# Nanobody variants against a Mesorhizobium DUF982 protein

The target is a DUF982 domain-containing protein from an unclassified Mesorhizobium.

Target sequence: MKSFTLDGKRHKIHPKIPLQQIRWLIGRQHVGTPDAEIEELIIARAKDWPRAAIDSAKKFALLCHRKNQNLVKEMRL

Starting nanobody (VHH), numbered sequentially along the chain: QLQLVESGGGLVQAGGSMRLSCAASRNIADAIMGWHRQAPGKQRELVAKIDRDIPGYADSVKGRFTISRDNTKNTVYLQMNSLKVEDTAVYYCAALDLRRERLYWGQGTQVTVSS

The two are predicted to dock like this:
Amino acid sequence: MKSFTLDGKRHKIHPKIPLQQIRWLIGRQHVGTPDAEIEELIIARAKDWPRAAIDSAKKFALLCHRKNQNLVKEMRL
Amino acid sequence: QLQLVESGGGLVQAGGSMRLSCAASRNIADAIMGWHRQAPGKQRELVAKIDRDIPGYADSVKGRFTISRDNTKNTVYLQMNSLKVEDTAVYYCAALDLRRERLYWGQGTQVTVSS
């Protein structure tokens, strides 16, 4: 079972979530987008998914968002 | 792989204007694009960036430089007006591609401002 760390906590990856599609979706978002708005993007795309898959996908989306926020520090004014 | 090629640099007198171009080898609409510069003996510094349609500038160039992009040509521009001798540097185009988690650099173009 794949897992990842978000904000110091480990989360397992639900096997049915589309990791690359989530990463690419979040890569289109502004780094200042609030976490709640990131979560709403997942909910809108996953309305028919099992709850465990939705919860896992939201955490993974926030992980992608954190990575983007860190990367953008290379272009700070 | 994303390739960035800068052009438009050269010699210009103080008070003059110059436009730099950065051509990208693929679509950059979703990338955060930036212009950095490095003068001899100094660290490379970001002078302008553009995230989608939102530009940002270093205080030293604000009001004189304008960053823009043309996504139909995969090209980013830096319009530099009221140039000063201290603007002399190699100017580098940078692309931050968040989807690929990569920062790409061009090879640079020399801008020399003479008094």

All structures and binding outcomes described here come from computation, and none is an experimental measurement.

## Ile32→Tyr

The first candidate edits the starting design, which is the initial template, or best design so far. Ile32 in the binder's CDR1 loop rests against target Met75. With Ile32→Tyr, the predicted hold on the target is looser than the template's. No reliable bound pose emerges, so the contacts are unknown, though an aromatic ring may be too bulky beside that methionine. Isoleucine stays.

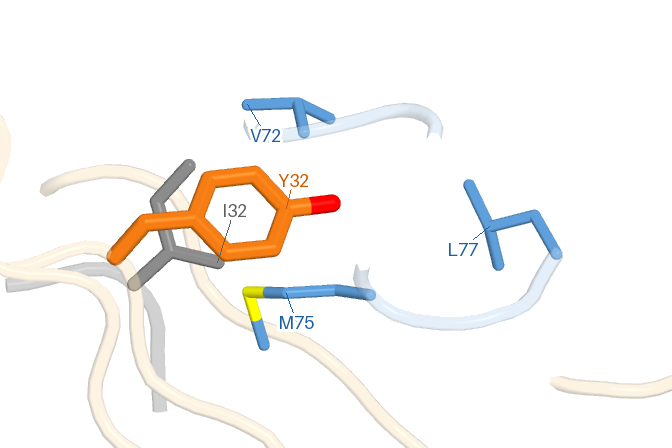
Ile32→Tyr, with the old side chain in gray, the new one in orange and target Val72, Met75 and Leu77 in blue. Here and below, any dashes link polar atoms that lie close in one sampled model; the text follows the consensus of the predictions, so the two can differ.

## Gly56→Ala

Binder Gly56, in CDR2, only grazes target Leu77. Gly56→Ala is predicted to leave binding unchanged. Alanine makes the same marginal contact, which suggests that a methyl group fits here but buries little additional surface. The template keeps glycine.

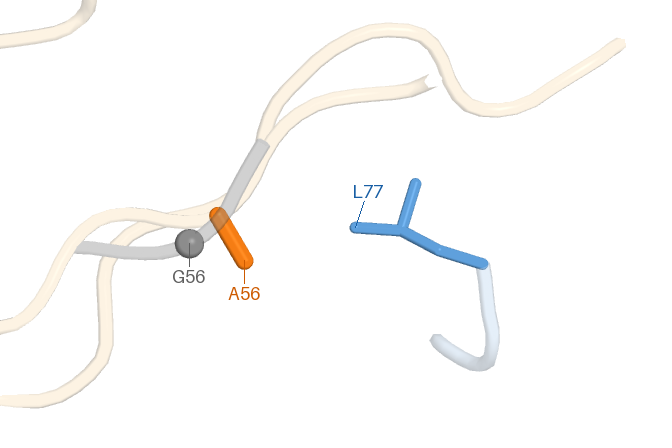
Gly56→Ala beside target Leu77.

## Met33→Arg

Met33 in CDR1 has minimal contact with target Met75. After Met33→Arg, computed affinity is maintained at about the template's level. Arginine is just as peripheral. Elsewhere, binder Arg99 comes to lie against target Arg28, and binder Glu101 forms a salt bridge with target Arg23. These additions bring no evident benefit, and the edit is set aside.

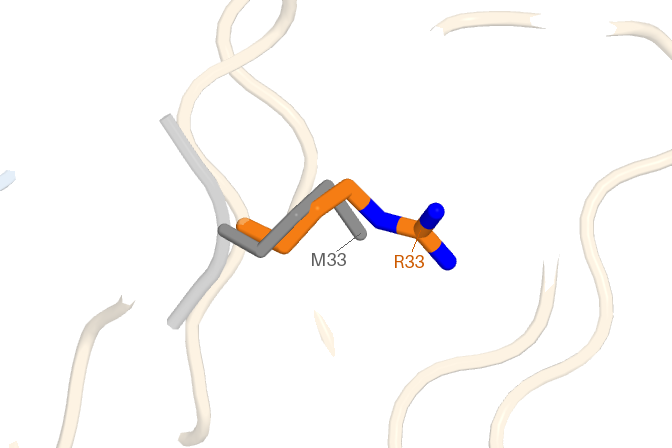
Met33→Arg, with no target residue near enough to be drawn.

## Asp51→Glu

Asp51 in CDR2 brushes target His30, and glutamate extends the same negative charge by one carbon. In the model, Asp51→Glu leaves the nanobody no better or worse at binding. Glu51 finds no consistent partner. Binder Glu101 gains a salt bridge to target Arg23 while binder Leu98 loses contact with target Leu71, shifts that may be minor or may cancel. The template is unchanged.

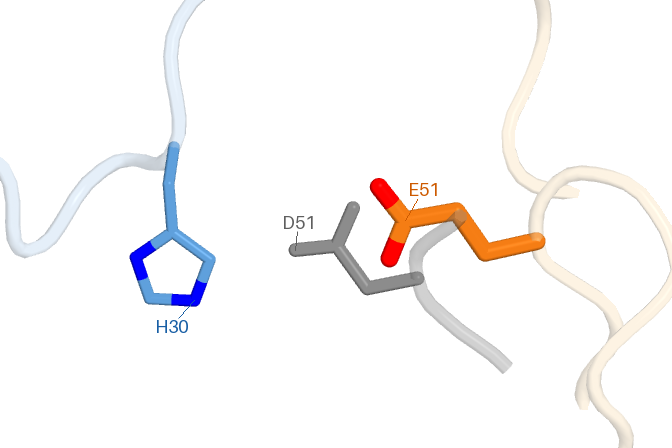
Asp51→Glu beside target His30.

## Arg52→Lys

Arg52 in CDR2 hydrogen-bonds to the backbone of target Arg28 and lies against both that residue and target His30. Predicted target engagement after Arg52→Lys is comparable to the template's. Lysine keeps the charge but holds none of these contacts steadily, so they probably contribute little. The edit is not adopted.

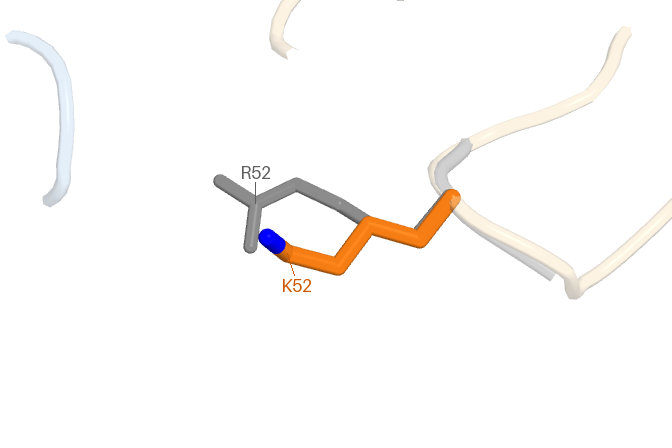
Arg52→Lys, with the old binder laid onto the new pose and no target residue close enough to be drawn.

## Arg99→Gly

Arg99 in CDR3 contacts target Trp24 and Gly27, and its backbone hydrogen-bonds to target Arg23. Arg99→Gly, which removes the side chain entirely, seems to help predicted binding. Glycine only skims target Gln20, Arg23, Trp24 and Gly27, so added contact does not explain the gain. The loop may benefit from more backbone freedom, or from losing a bulky positive group near target Arg23 and Arg28. This candidate becomes the template.

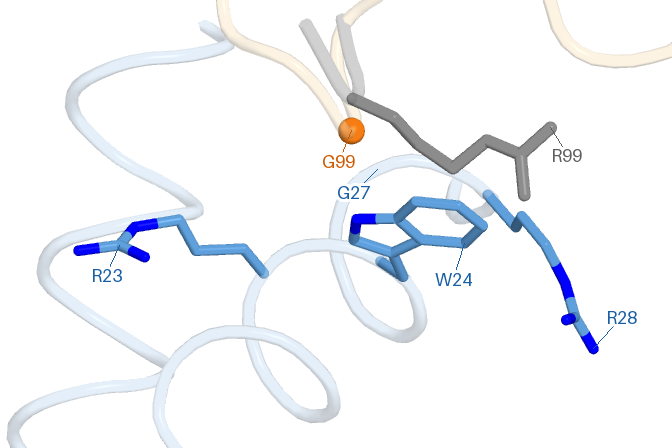
Arg99→Gly with target Arg23, Trp24, Gly27 and Arg28.

## Glu101→Val

In the new template, CDR3 residue Glu101 leans on target Arg23 and forms a salt bridge with target Lys67. Following Glu101→Val, the modelled hold on the target is much firmer.

Valine nestles among target Arg23, Cys64, Lys67 and Asn68. The backbones of binder Leu98 and Gly99 gain hydrogen bonds to target Asn68 and Gln20, respectively. Binder Leu103 takes over from Leu98 against target Leu71, and binder Arg52 loses its hydrogen bond to target Arg28. Arginine and lysine have long hydrocarbon stems, so a site flanked by them can suit a nonpolar group. A compact one probably seats the loop more closely than glutamate allows. The edit is carried forward.

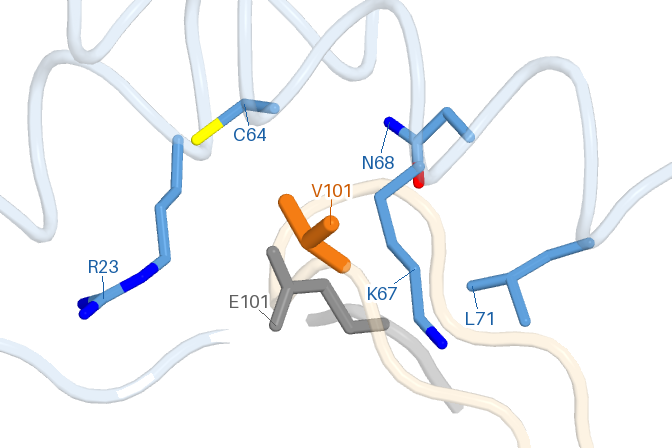
Glu101→Val with target Arg23, Cys64, Lys67, Asn68 and Leu71.

## Gly99→Val

Binder Gly99 now hydrogen-bonds through its backbone to target Gln20. Gly99→Val is predicted to weaken binding sharply. Valine reaches target Trp24, but the hydrogen bond disappears and binder Leu98 parts from target Val72. A side chain that branches next to the backbone probably distorts this stretch of CDR3. Glycine is retained.

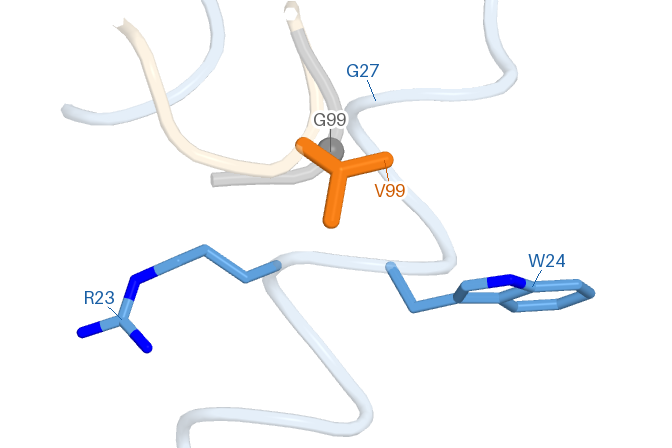
Gly99→Val with target Arg23, Trp24 and Gly27.

## Arg100→Trp

Arg100 in CDR3 makes only glancing contact with target Gln20 and Arg23. With Arg100→Trp, computed affinity falls far below the template's. Tryptophan settles against target Gln20, while binder Leu98 again loses target Val72. Accommodating the large ring may pull the neighbouring loop residues out of position. The edit is dropped.

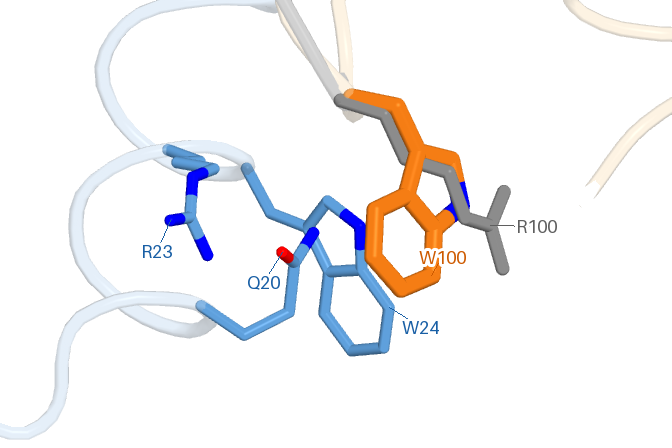
Arg100→Trp with target Gln20, Arg23 and Trp24.

## Leu98→Tyr

Leu98 in CDR3 sits against target Gly27, Asn68 and Val72, and its backbone hydrogen-bonds to that asparagine. In the model, Leu98→Tyr leaves the nanobody far worse at binding. The complex cannot be placed with confidence. A plausible reason is that the space between these helical target residues admits leucine but not a longer, rigid ring with a polar tip. Leucine stays.

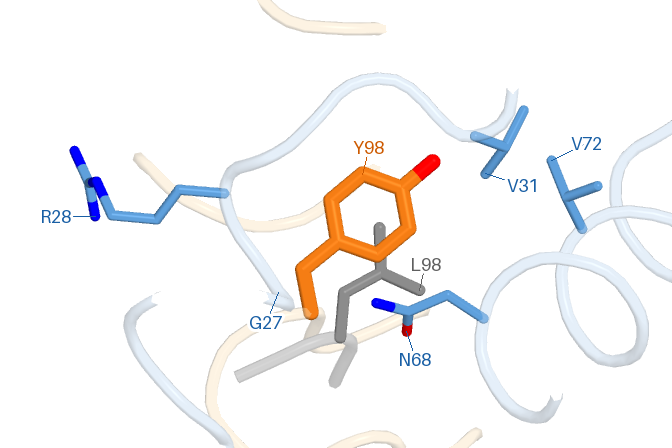
Leu98→Tyr with target Gly27, Arg28, Val31, Asn68 and Val72.

## Gly56→Arg

Gly56 in CDR2 still lies just within reach of target Leu77. Predicted engagement after Gly56→Arg is greatly reduced relative to the template. Arginine adds no real contact, and binder Leu98, in another loop, separates from target Val72. Since alanine is tolerated in an earlier template, the cost may come from arginine's size or charge, although the local contacts do not show how. The edit is discarded.

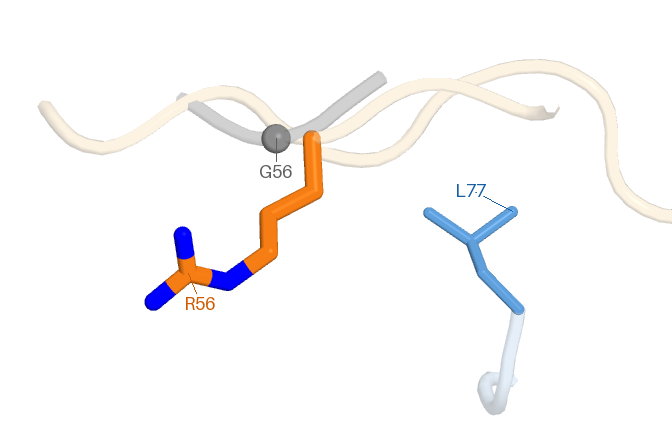
Gly56→Arg beside target Leu77.

## Val101→Leu

Binder Val101 is surrounded by target Arg23, Cys64, Lys67 and Asn68. Val101→Leu, which adds one carbon and moves the branch point outward, seems to hurt predicted binding badly. No dependable pose is obtained. Together with the glutamate result, this suggests a tight site that selects for size and shape as well as nonpolar character. The template keeps valine.

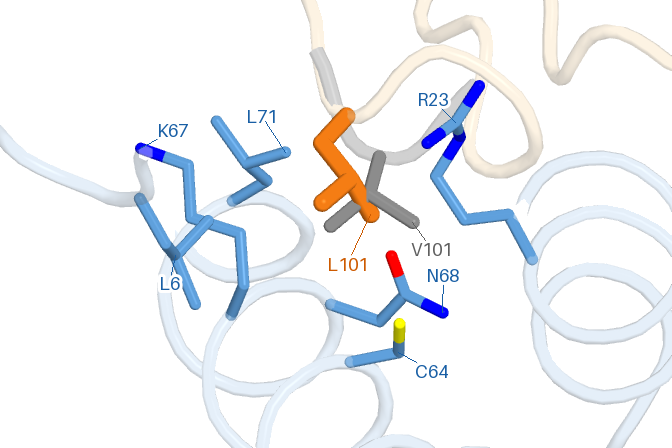
Val101→Leu with target Leu6, Arg23, Cys64, Lys67, Asn68 and Leu71.

## Ala94→Ser

Ala94, at the base of CDR3, scarcely contacts target Met75. Judged against the template, the Ala94→Ser candidate has a much looser predicted hold. Serine's own contact is equally faint, but the hydrogen bonds from binder His36 to the target Glu74 backbone and from binder Gly99 to target Gln20 are lost. Binder Leu103 also leaves target Leu71. The hydroxyl may disturb the packing that supports the loop. Alanine is retained.

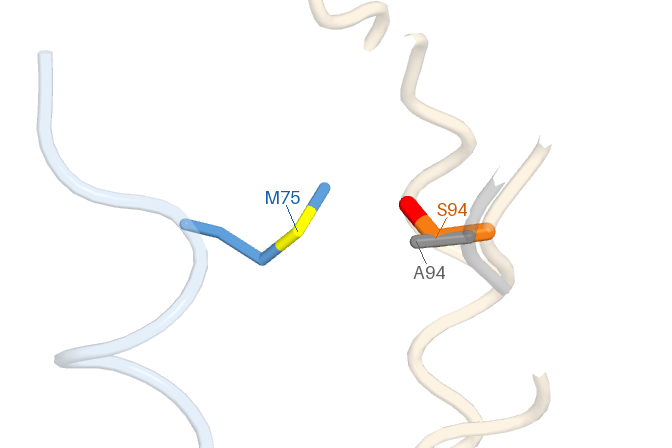
Ala94→Ser beside target Met75.

## Tyr57→Met

Tyr57 in CDR2 lightly touches target Leu77. Tyr57→Met is predicted to leave binding essentially as it is. Methionine remains at the fringe, which suggests that the interface does not depend on the aromatic ring. A salt bridge appears between binder Arg44 and target Glu74 without a clear benefit, and the edit is not carried forward.

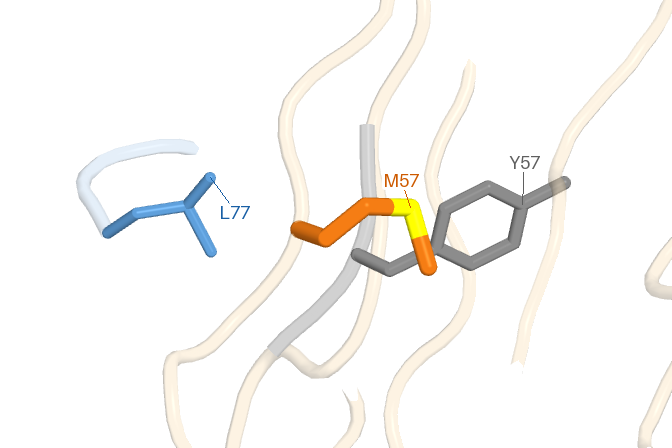
Tyr57→Met beside target Leu77.

## Ala58→Leu

Ala58, the next CDR2 residue, also grazes target Leu77. Computed affinity is maintained following Ala58→Leu. The larger side chain makes no more contact than alanine, so its extra nonpolar surface probably goes unused. The template remains the same.

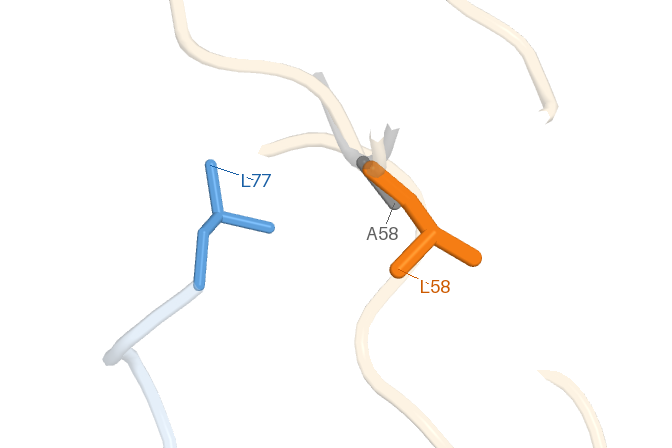
Ala58→Leu beside target Leu77.

## Ala31→Phe

Ala31 in CDR1 has no persistent contact with the target. In the model, Ala31→Phe leaves the nanobody much worse at binding. There is no trustworthy pose from which to read a cause. One possibility is that the ring crowds the binder's own loops and changes the surface they present. The edit is rejected.

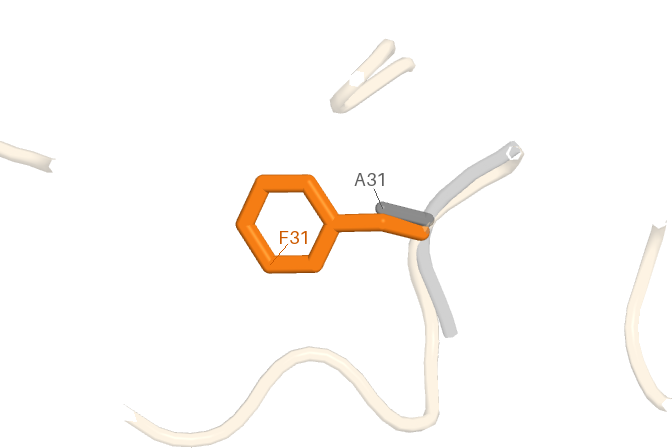
Ala31→Phe, with no target residue near enough to be drawn.

## Arg102→Ser

Arg102 in CDR3 makes slight contact with target Leu71. With Arg102→Ser, predicted engagement improves on the template. Serine touches that leucine just as lightly, and binder Arg44 gains a salt bridge to target Glu74. The same bridge accompanies the neutral Tyr57→Met edit, so it is unlikely to explain the gain alone. Removing a long, positive side chain near a target surface bearing several basic residues may contribute. This candidate becomes the template.

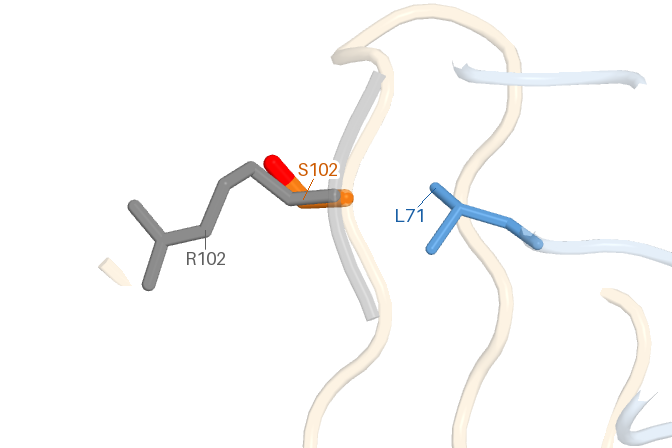
Arg102→Ser beside target Leu71.

## Gly34→Met

Gly34, at the end of CDR1, is in marginal contact with target Met75. Gly34→Met seems to hurt predicted binding severely, and the bound arrangement becomes uncertain. The absence of a side chain here may leave room for target Met75 and Leu77, which a binder methionine would obstruct. Glycine stays.

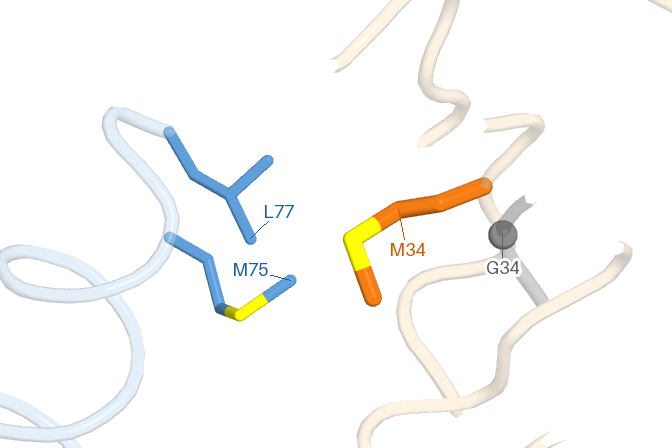
Gly34→Met with target Met75 and Leu77.

## Gly99→Asp

Gly99 in the template's CDR3 retains its backbone hydrogen bond to target Gln20. With Gly99→Asp, the modelled hold on the target is looser. Aspartate preserves that bond, contacts target Trp24 and forms a salt bridge with target Arg28, so the contacts do not account for the decline. Arginine, valine and aspartate all fare worse than glycine, which points to a need for backbone freedom or minimal bulk more than for a particular charge. The edit is not kept.

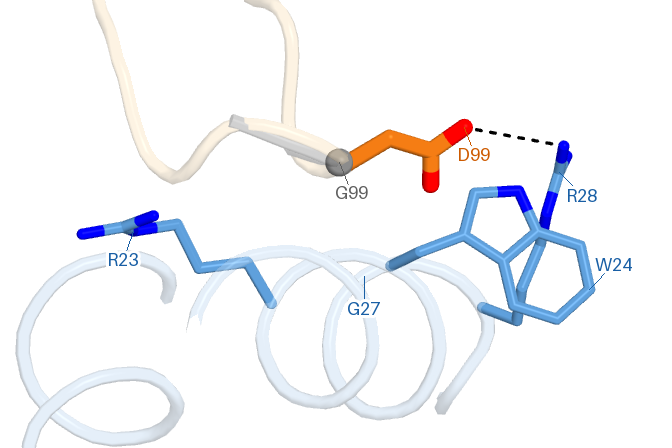
Gly99→Asp with target Arg23, Trp24, Gly27 and Arg28.

## Arg99→Gly + Glu101→Val + Arg102→Ser

The highest-ranked design carries these three CDR3 edits. It is predicted to bind far better than the starting nanobody, and its interface is modelled with confidence.

Its sequence: QLQLVESGGGLVQAGGSMRLSCAASRNIADAIMGWHRQAPGKQRELVAKIDRDIPGYADSVKGRFTISRDNTKNTVYLQMNSLKVEDTAVYYCAALDLGRVSLYWGQGTQVTVSS

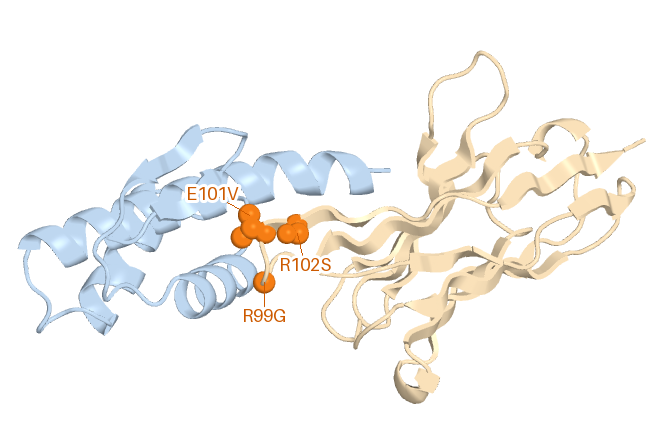
The whole complex, with the target in pale blue, the binder in pale orange and the Arg99→Gly + Glu101→Val + Arg102→Ser sites as orange spheres.

## What the predictions favor for this target

The predictions favor a CDR3 that lays aliphatic side chains along the target's helices. Binder Leu96 covers target Leu71, Val72 and Met75, binder Leu98 meets target Gly27, Asn68 and Val72, and binder Leu103 lies on target Leu71 and Glu74. At binder position 101, compact valine is preferred to both glutamate and leucine. Glycine is the best residue tried at binder position 99, and serine is preferred to arginine at 102. The loop's backbone supplies hydrogen bonds to target Gln20 and Asn68.

A second patch holds the target's C-terminal end. Binder Ile32, Leu46 and Lys49 gather around target Met75, with the latter two also reaching target Leu77. Binder His36 and Lys49 hydrogen-bond to the target backbone, and binder Arg44 pairs with target Glu74. Of these binder residues only Ile32 is varied, so the roles of the others, like those of Leu96 and Leu103, rest on modelled contacts alone.

The predictions disfavor the larger residues tried at binder positions 31, 32, 34, 98 and 100, as well as arginine at 56 and serine at 94, even though several of these sites hardly meet the target. The edits at binder positions 33, 51, 52, 57 and 58 make little difference. An added salt bridge is a poor guide to predicted affinity here, and a close fit of CDR3 appears to matter more.